# Exploring antibody substitutions against a Clostridium GGDEF domain-containing protein

The antibody Fv covered a mostly helical surface of a GGDEF domain-containing protein from Clostridium, where leucine, isoleucine and phenylalanine side chains lay among charged and polar ones. All structures and binding changes described here were computed, and none was checked by experiment.

Target sequence: MYKVLIFDIKDSRKISNREDLQKTLITLIKECNRIFKEYILSPFCITCGDEWEGLLTINSPHLEIQRFFKNALPSNINFYFGIGIGEISIKDFSLPTNCLDGEAFIKAREELNKAKSNNIFS

Starting antibody: VH: EVQLVQSGAEVKKPGSSVKVSCKASGGIFSDHGYSWVRQAPGQGLEWMGVIIPLLGKTNYAQKFQGRVTITADESTSTAYMELSSLRSEDTAVYYCARDEELFSYLAYWGQGTLVTVSS VL: NFMLTQPHSVSESPGKTVTISCTRSSGGSVVRSVQWYQQRPGSAPTTVIYENSKRPSGVPDRFSGSIDSSSNSASLTISGLKTEDEADYYCQSLDYLTYDSVFGGGTKLTVL

Backbone model:
Amino acid sequence: MYKVLIFDIKDSRKISNREDLQKTLITLIKECNRIFKEYILSPFCITCGDEWEGLLTINSPHLEIQRFFKNALPSNINFYFGIGIGEISIKDFSLPTNCLDGEAFIKAREELNKAKSNNIFS
Amino acid sequence: EVQLVQSGAEVKKPGSSVKVSCKASGGIFSDHGYSWVRQAPGQGLEWMGVIIPLLGKTNYAQKFQGRVTITADESTSTAYMELSSLRSEDTAVYYCARDEELFSYLAYWGQGTLVTVSS
Amino acid sequence: NFMLTQPHSVSESPGKTVTISCTRSSGGSVVRSVQWYQQRPGSAPTTVIYENSKRPSGVPDRFSGSIDSSSNSASLTISGLKTEDEADYYCQSLDYLTYDSVFGGGTKLTVL
């Protein structure tokens, strides 16, 4: 059993300085991968523009990771969050996270989409 | 090479303010946290606060809340600490320090600035 | 806010092992990182342990760090003590969520 976290910036097209946001996000993803290294099986990476995802152990502190991004991102930046628990189809953790797939990734995507549909964000 | 160069020693009267500068070189200024730590004569290290320019965040130790202001000027790669309503107990060496990576340890320290508060 | 409590002083003979404790006095965020700094007289501090147990490049492996979540404490252990290890040692706690940070009161290590 594995845990996948997926984050997606709310209303990213409305943000006036997208280059600064992307630089900030890249830096925070790097620091998240370092800080939570003991729980990370495949590092967080940007998958599509304003979305990032990571593969973690089942005992990972996903709420602390969510709060890390919430507190570190600028206060006017909100994001959707999805968590999936399940198996993965490719267990080669030397591959980038966006090359991985499976039940945990599917479930995390479903929960992210539910958050978007219900406008539930952090 | 990372260097933090602080402004020179100051002598201040009680009730006044002091502003210490810390010019950083090496790396990208805005990508780091700049902390201020003081040490009174014969005493331990005391964290005062941090600024993280990339995140637009500043945090202060509760003891100094309301008296300390930490700022940064990205165009000059300089962090500042201003301490107001000075008392004799504020006599100390004031250090600036920068992390190695954001949210990491204080890897680089300035030379320290002696601030003496005397009547 | 919280405090970090360290013993005021410890002493031990060259070649022996010493452990310096750092105990957190009250609650707060569960996401914490503990650093250890060495300070010699007249000098700025230098890091010997970060993120609970990691060593910066150039720090000897006789310096080690650990945490004990059940007692809300951290420890710096120095084995094979050398006279050059005589210094003041400070723990520091960093909260990744709040950016809140605190130093312990410091421990004077004497190598006899």

The prefixes H: and L: mark heavy- and light-chain residues, numbered sequentially along each chain; unprefixed residues belong to the target. Each variant was made from, and compared with, the template, meaning the best design up to that point.

## 1. H:Glu101 to lysine

The first substitution changed heavy-chain glutamate 101 to lysine in CDR-H3. The glutamate had formed a salt bridge with Arg34 while lying near the like-charged Glu31.

Predicted affinity was far lower, and no reliable binding pose emerged. Lysine might have complemented Glu31, but trading attraction to Arg34 for repulsion probably mattered more.

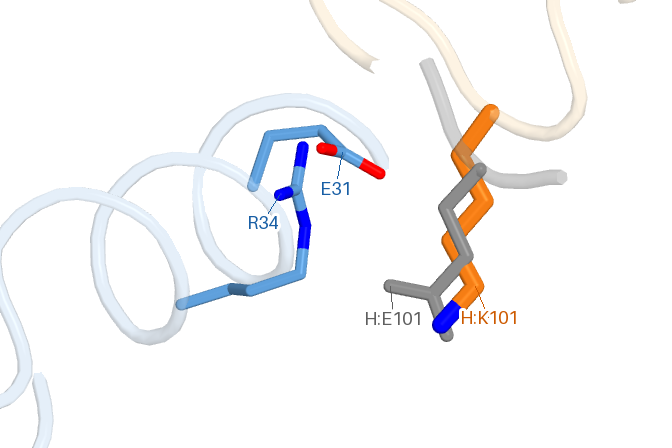
H:Glu101 to lysine is shown near Glu31 and Arg34, with the old side chain gray, the new one orange and target residues blue. Throughout, dashed lines are the polar contacts of just the one model drawn; the description keeps to bonds found in a majority of the models.

## 2. L:Val31 to arginine

In CDR-L1, light-chain valine 31, which had rested against Glu64, was changed to arginine.

The variant ranked worse, even though the arginine formed a salt bridge with Glu64. The cost of desolvating and ordering a long, charged side chain may have exceeded the benefit of that pairing.

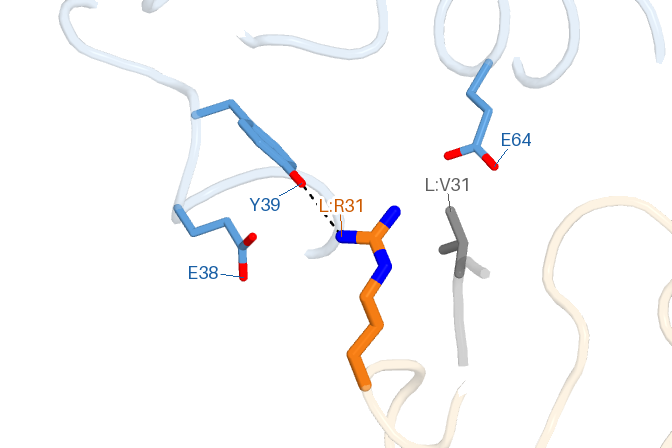
L:Val31 to arginine is shown with Glu38, Tyr39 and Glu64, the old binder overlaid on the new pose.

## 3. H:Leu55 to phenylalanine

This variant changed heavy-chain leucine 55 to phenylalanine in CDR-H2. The leucine had nestled against Leu28 and Ala72.

The substitution was predicted to diminish binding sharply, and the antibody could not be placed with confidence. Although still hydrophobic, the broad, rigid ring may have been the wrong shape for this patch.

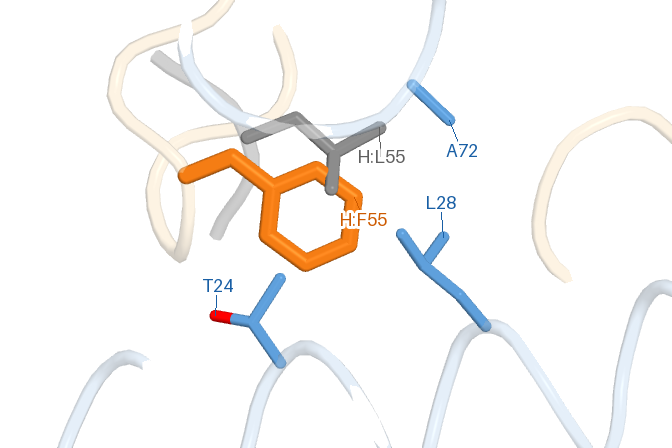
H:Leu55 to phenylalanine is shown beside Thr24, Leu28 and Ala72.

## 4. H:Leu102 to histidine

Heavy-chain leucine 102, in CDR-H3, was changed to histidine. It had lain against Glu31 and made a backbone hydrogen bond to Arg34.

This design ranked lower. Histidine leaned on Arg34, and neighboring contacts shifted. H:Phe103 left Ile35, gaining contact with Thr27 and a backbone hydrogen bond to Glu31; H:Leu54 gained a backbone hydrogen bond to Thr24, while H:Leu55 lost Ala72. The new polar interactions apparently did not repay the lost hydrophobic packing.

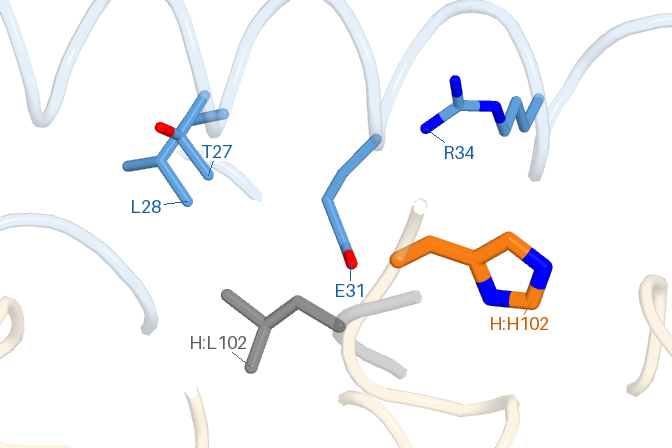
H:Leu102 to histidine is shown among Thr27, Leu28, Glu31 and Arg34.

## 5. H:Leu102 to lysine

The same leucine 102, with its contacts to Glu31 and Arg34, was next changed to lysine.

Predicted affinity fell steeply, leaving no trustworthy pose to inspect. Despite the nearby Glu31, a positive charge may have been poorly tolerated beside Arg34, at a position that seemed to prefer a nonpolar group.

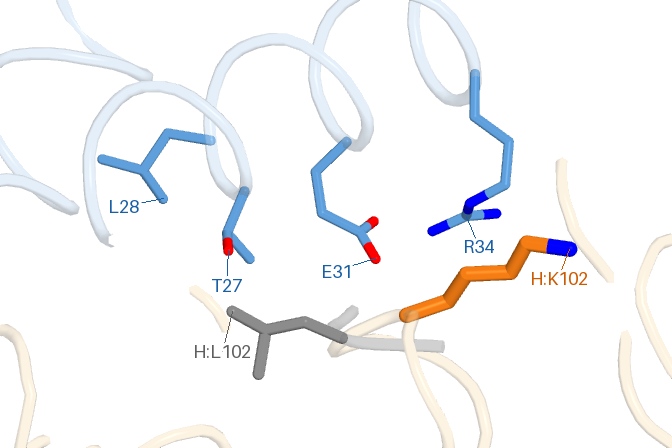
H:Leu102 to lysine is shown with Thr27, Leu28, Glu31 and Arg34.

## 6. H:Leu55 to lysine

Changing heavy-chain leucine 55 to lysine again replaced the side chain touching Leu28 and Ala72.

The variant ranked far worse, and its placement was uncertain. Those two nonpolar side chains probably offered nothing to compensate for burying a charge.

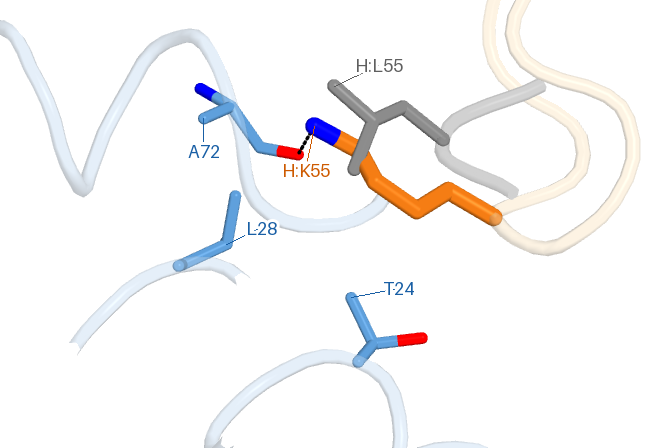
H:Leu55 to lysine is shown near Thr24, Leu28 and Ala72.

## 7. H:Leu102 to threonine and L:Leu97 to glycine

Two substitutions came together: heavy-chain leucine 102 to threonine and light-chain leucine 97 to glycine. The former leucine had contacted Glu31 and Arg34. The latter, in CDR-L3, had covered Arg67 and Phe68 and made a backbone hydrogen bond to Asn71.

The pair was predicted to diminish binding greatly, and no dependable complex was obtained. Both changes removed hydrophobic surface, a plausible cause, but their effects could not be separated.

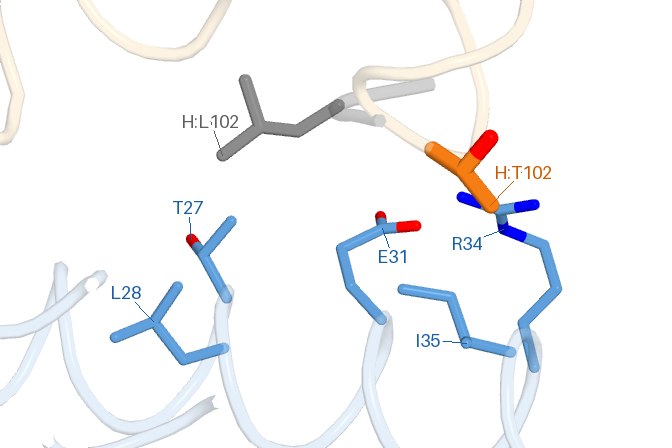
H:Leu102 to threonine is shown on the earlier design's pose, with Thr27, Leu28, Glu31, Arg34 and Ile35.

## 8. H:Lys57 to threonine

In CDR-H2, heavy-chain lysine 57 was changed to threonine. The lysine had hydrogen-bonded to the backbone of Asn71.

This variant ranked far lower and lacked a convincing pose. Threonine was probably too short to reach the backbone that lysine's flexible arm had engaged.

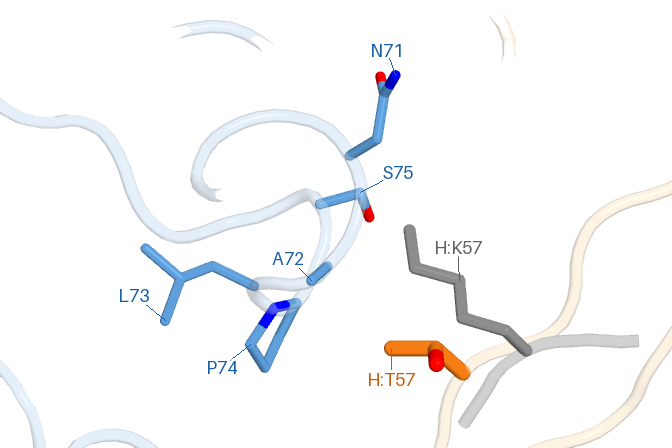
H:Lys57 to threonine is shown alongside Asn71, Ala72, Leu73, Pro74 and Ser75.

## 9. L:Thr98 to asparagine

Light-chain threonine 98, a CDR-L3 residue with no consistent target contact, was changed to asparagine.

Predicted affinity was higher, and this variant became the template. The asparagine only grazed Asn71. Elsewhere, packing appeared between H:Glu101 and Arg34, H:Leu102 and Thr27, and L:Val31 and Phe36, while H:Leu54 lost Lys23 and Thr24, and H:Leu102 lost its backbone hydrogen bond to Arg34. The benefit may therefore have come from a resettling of the interface.

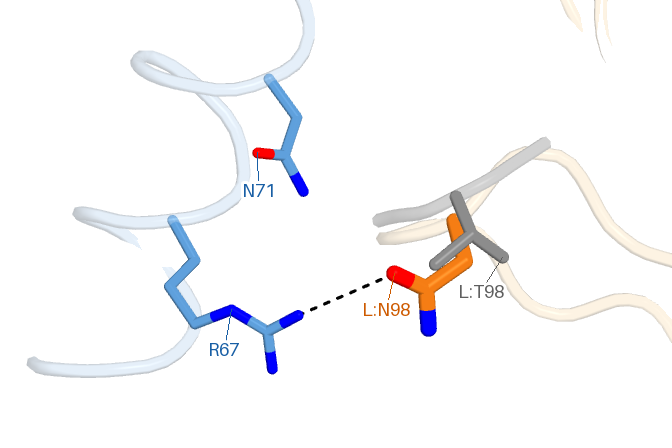
L:Thr98 to asparagine is shown near Arg67 and Asn71.

## 10. H:Leu55 to isoleucine and H:Lys57 to tyrosine

This variant changed heavy-chain leucine 55 to isoleucine and lysine 57 to tyrosine. In the template, the leucine touched Leu28 and Ala72; the lysine lay against Ala72 and hydrogen-bonded to the backbones of Asn71 and Leu73.

It ranked far worse, with no reliable pose. Altered branching at H:55 or loss of the amino group at H:57 could have been responsible, alone or together.

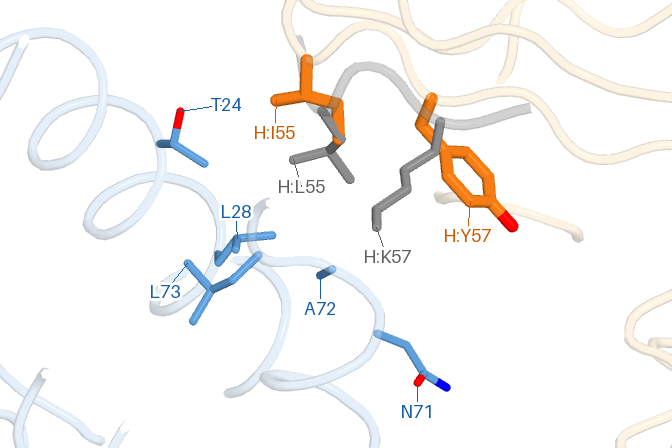
H:Leu55 to isoleucine and H:Lys57 to tyrosine are shown on the earlier design's pose, with Thr24, Leu28, Asn71, Ala72 and Leu73.

## 11. H:Glu101 to asparagine and L:Glu51 to tryptophan

Heavy-chain glutamate 101 to asparagine was combined with light-chain glutamate 51 to tryptophan, in CDR-L2. H:Glu101 had rested on Arg34 near Glu31, and L:Glu51 had formed a salt bridge with Arg34.

Predicted affinity was much lower, and the binding geometry was unresolved. Removing both negative charges likely left Arg34 without complementary partners, although tryptophan's bulk may also have interfered.

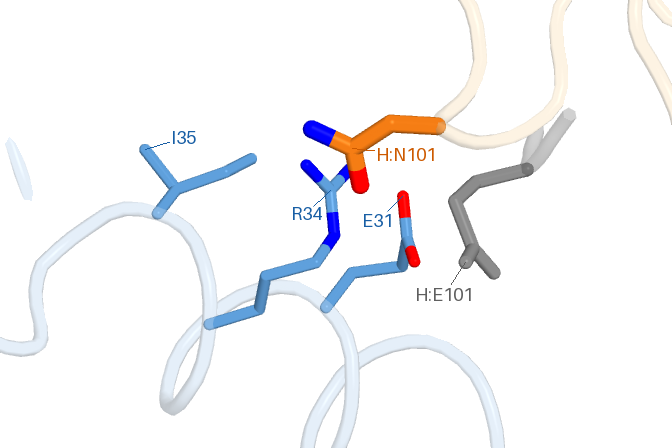
H:Glu101 to asparagine is shown on the earlier design's pose, with Glu31, Arg34 and Ile35.

## 12. L:Val30 to glycine

In CDR-L1, light-chain valine 30 was changed to glycine. The valine had made no lasting contact with the target.

The substitution was predicted to boost binding and joined L:Asn98 in the template. Glycine made no lasting contact either, and H:Leu55 lost its contact with Ala72, so the contacts did not explain the gain. Greater freedom in the loop was one possibility.

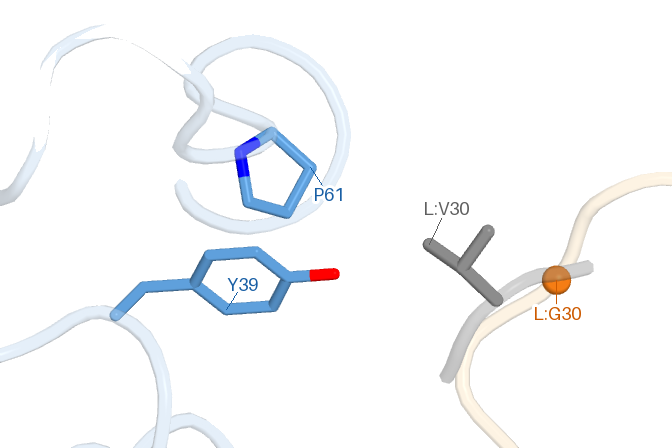
L:Val30 to glycine is shown with Tyr39 and Pro61.

## 13. H:Phe103 to proline

Heavy-chain phenylalanine 103 was changed to proline. In the template, this CDR-H3 residue made a backbone hydrogen bond to Arg34.

The variant ranked far lower and could not be positioned confidently. Proline restricts the backbone and lacks an amide hydrogen, so it may have distorted the loop, besides removing the aromatic ring.

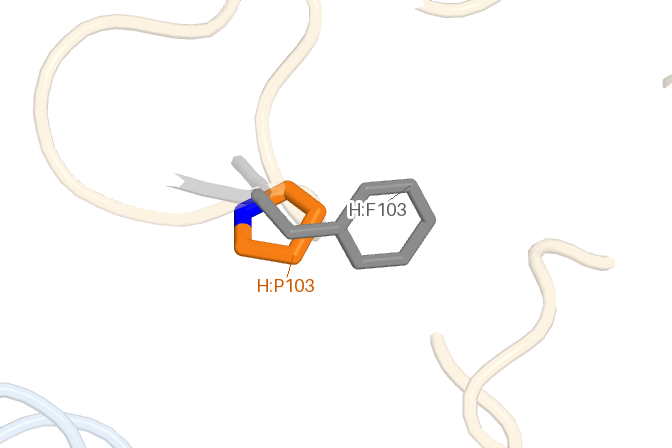
H:Phe103 to proline is shown with no target residue close enough to draw.

## 14. H:Asp99 to glycine and H:Glu101 to aspartate

Within CDR-H3, aspartate 99 was changed to glycine and glutamate 101 to aspartate. H:Asp99 had no persistent target contact, whereas H:Glu101 lay against Arg34 and close to Glu31.

The pair ranked better and was kept. H:Asp101 remained near Glu31 and against Arg34, but now also formed a salt bridge with the arginine. H:Gly99 made no stable contact, and H:Leu55 regained Ala72. The shorter acid may have met Arg34 more favorably, or glycine may have relaxed the loop; neither was tested alone.

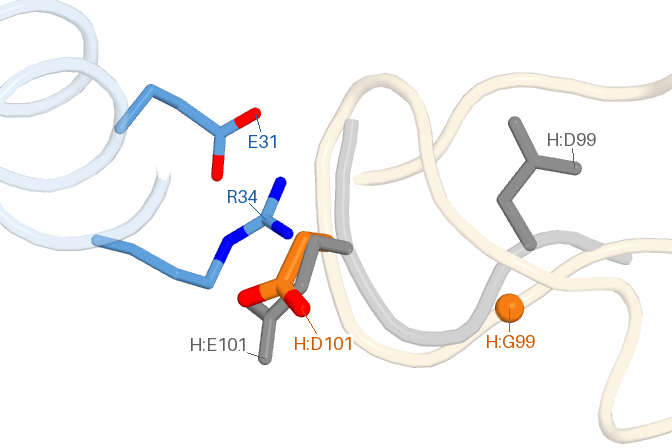
H:Asp99 to glycine and H:Glu101 to aspartate are shown with Glu31 and Arg34.

## The final design and the target's preferences

The best design carried L:Asn98, L:Gly30, H:Gly99 and H:Asp101. It ranked far better than the starting antibody, and its interface was predicted with confidence.

Final antibody: VH: EVQLVQSGAEVKKPGSSVKVSCKASGGIFSDHGYSWVRQAPGQGLEWMGVIIPLLGKTNYAQKFQGRVTITADESTSTAYMELSSLRSEDTAVYYCARGEDLFSYLAYWGQGTLVTVSS VL: NFMLTQPHSVSESPGKTVTISCTRSSGGSGVRSVQWYQQRPGSAPTTVIYENSKRPSGVPDRFSGSIDSSSNSASLTISGLKTEDEADYYCQSLDYLNYDSVFGGGTKLTVL

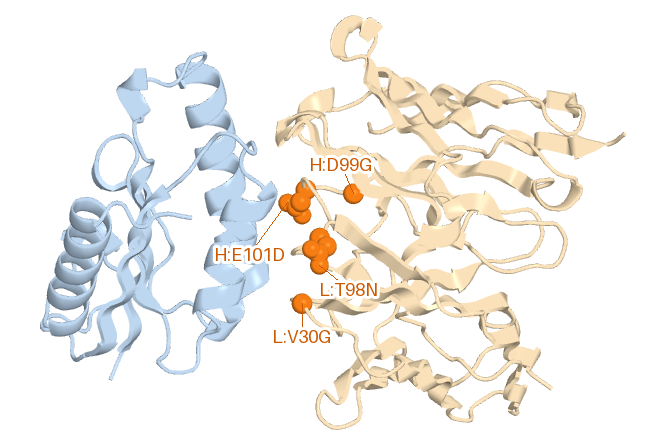
The final complex is shown with the target pale blue, the binder pale orange and side chains differing from the start as orange spheres.

The predictions favored acidic partners for Arg34, supplied by H:Asp101 and L:Glu51, with a backbone hydrogen bond from H:Phe103. They favored leucine at H:55 against Leu28 and Ala72, leucine at H:102 against Thr27 and Glu31, and a long hydrogen-bond donor, H:Lys57, for the backbones of Asn71 and Leu73. Hydrophobic light-chain side chains completed the interface: L:Val31 on Phe36 and Glu64, L:Tyr96 on Ile35, L:Leu97 on Glu64 and Phe68, and L:Tyr99 on Ala72.

They disfavored new positive charges at H:55, H:101, H:102 and L:31, even beside a target glutamate, as well as replacement of the leucines at H:55 and H:102, a short side chain at H:57 and proline at H:103. Every predicted gain preserved the chemistry of the main contacts and included a change at a loop position that scarcely met the target.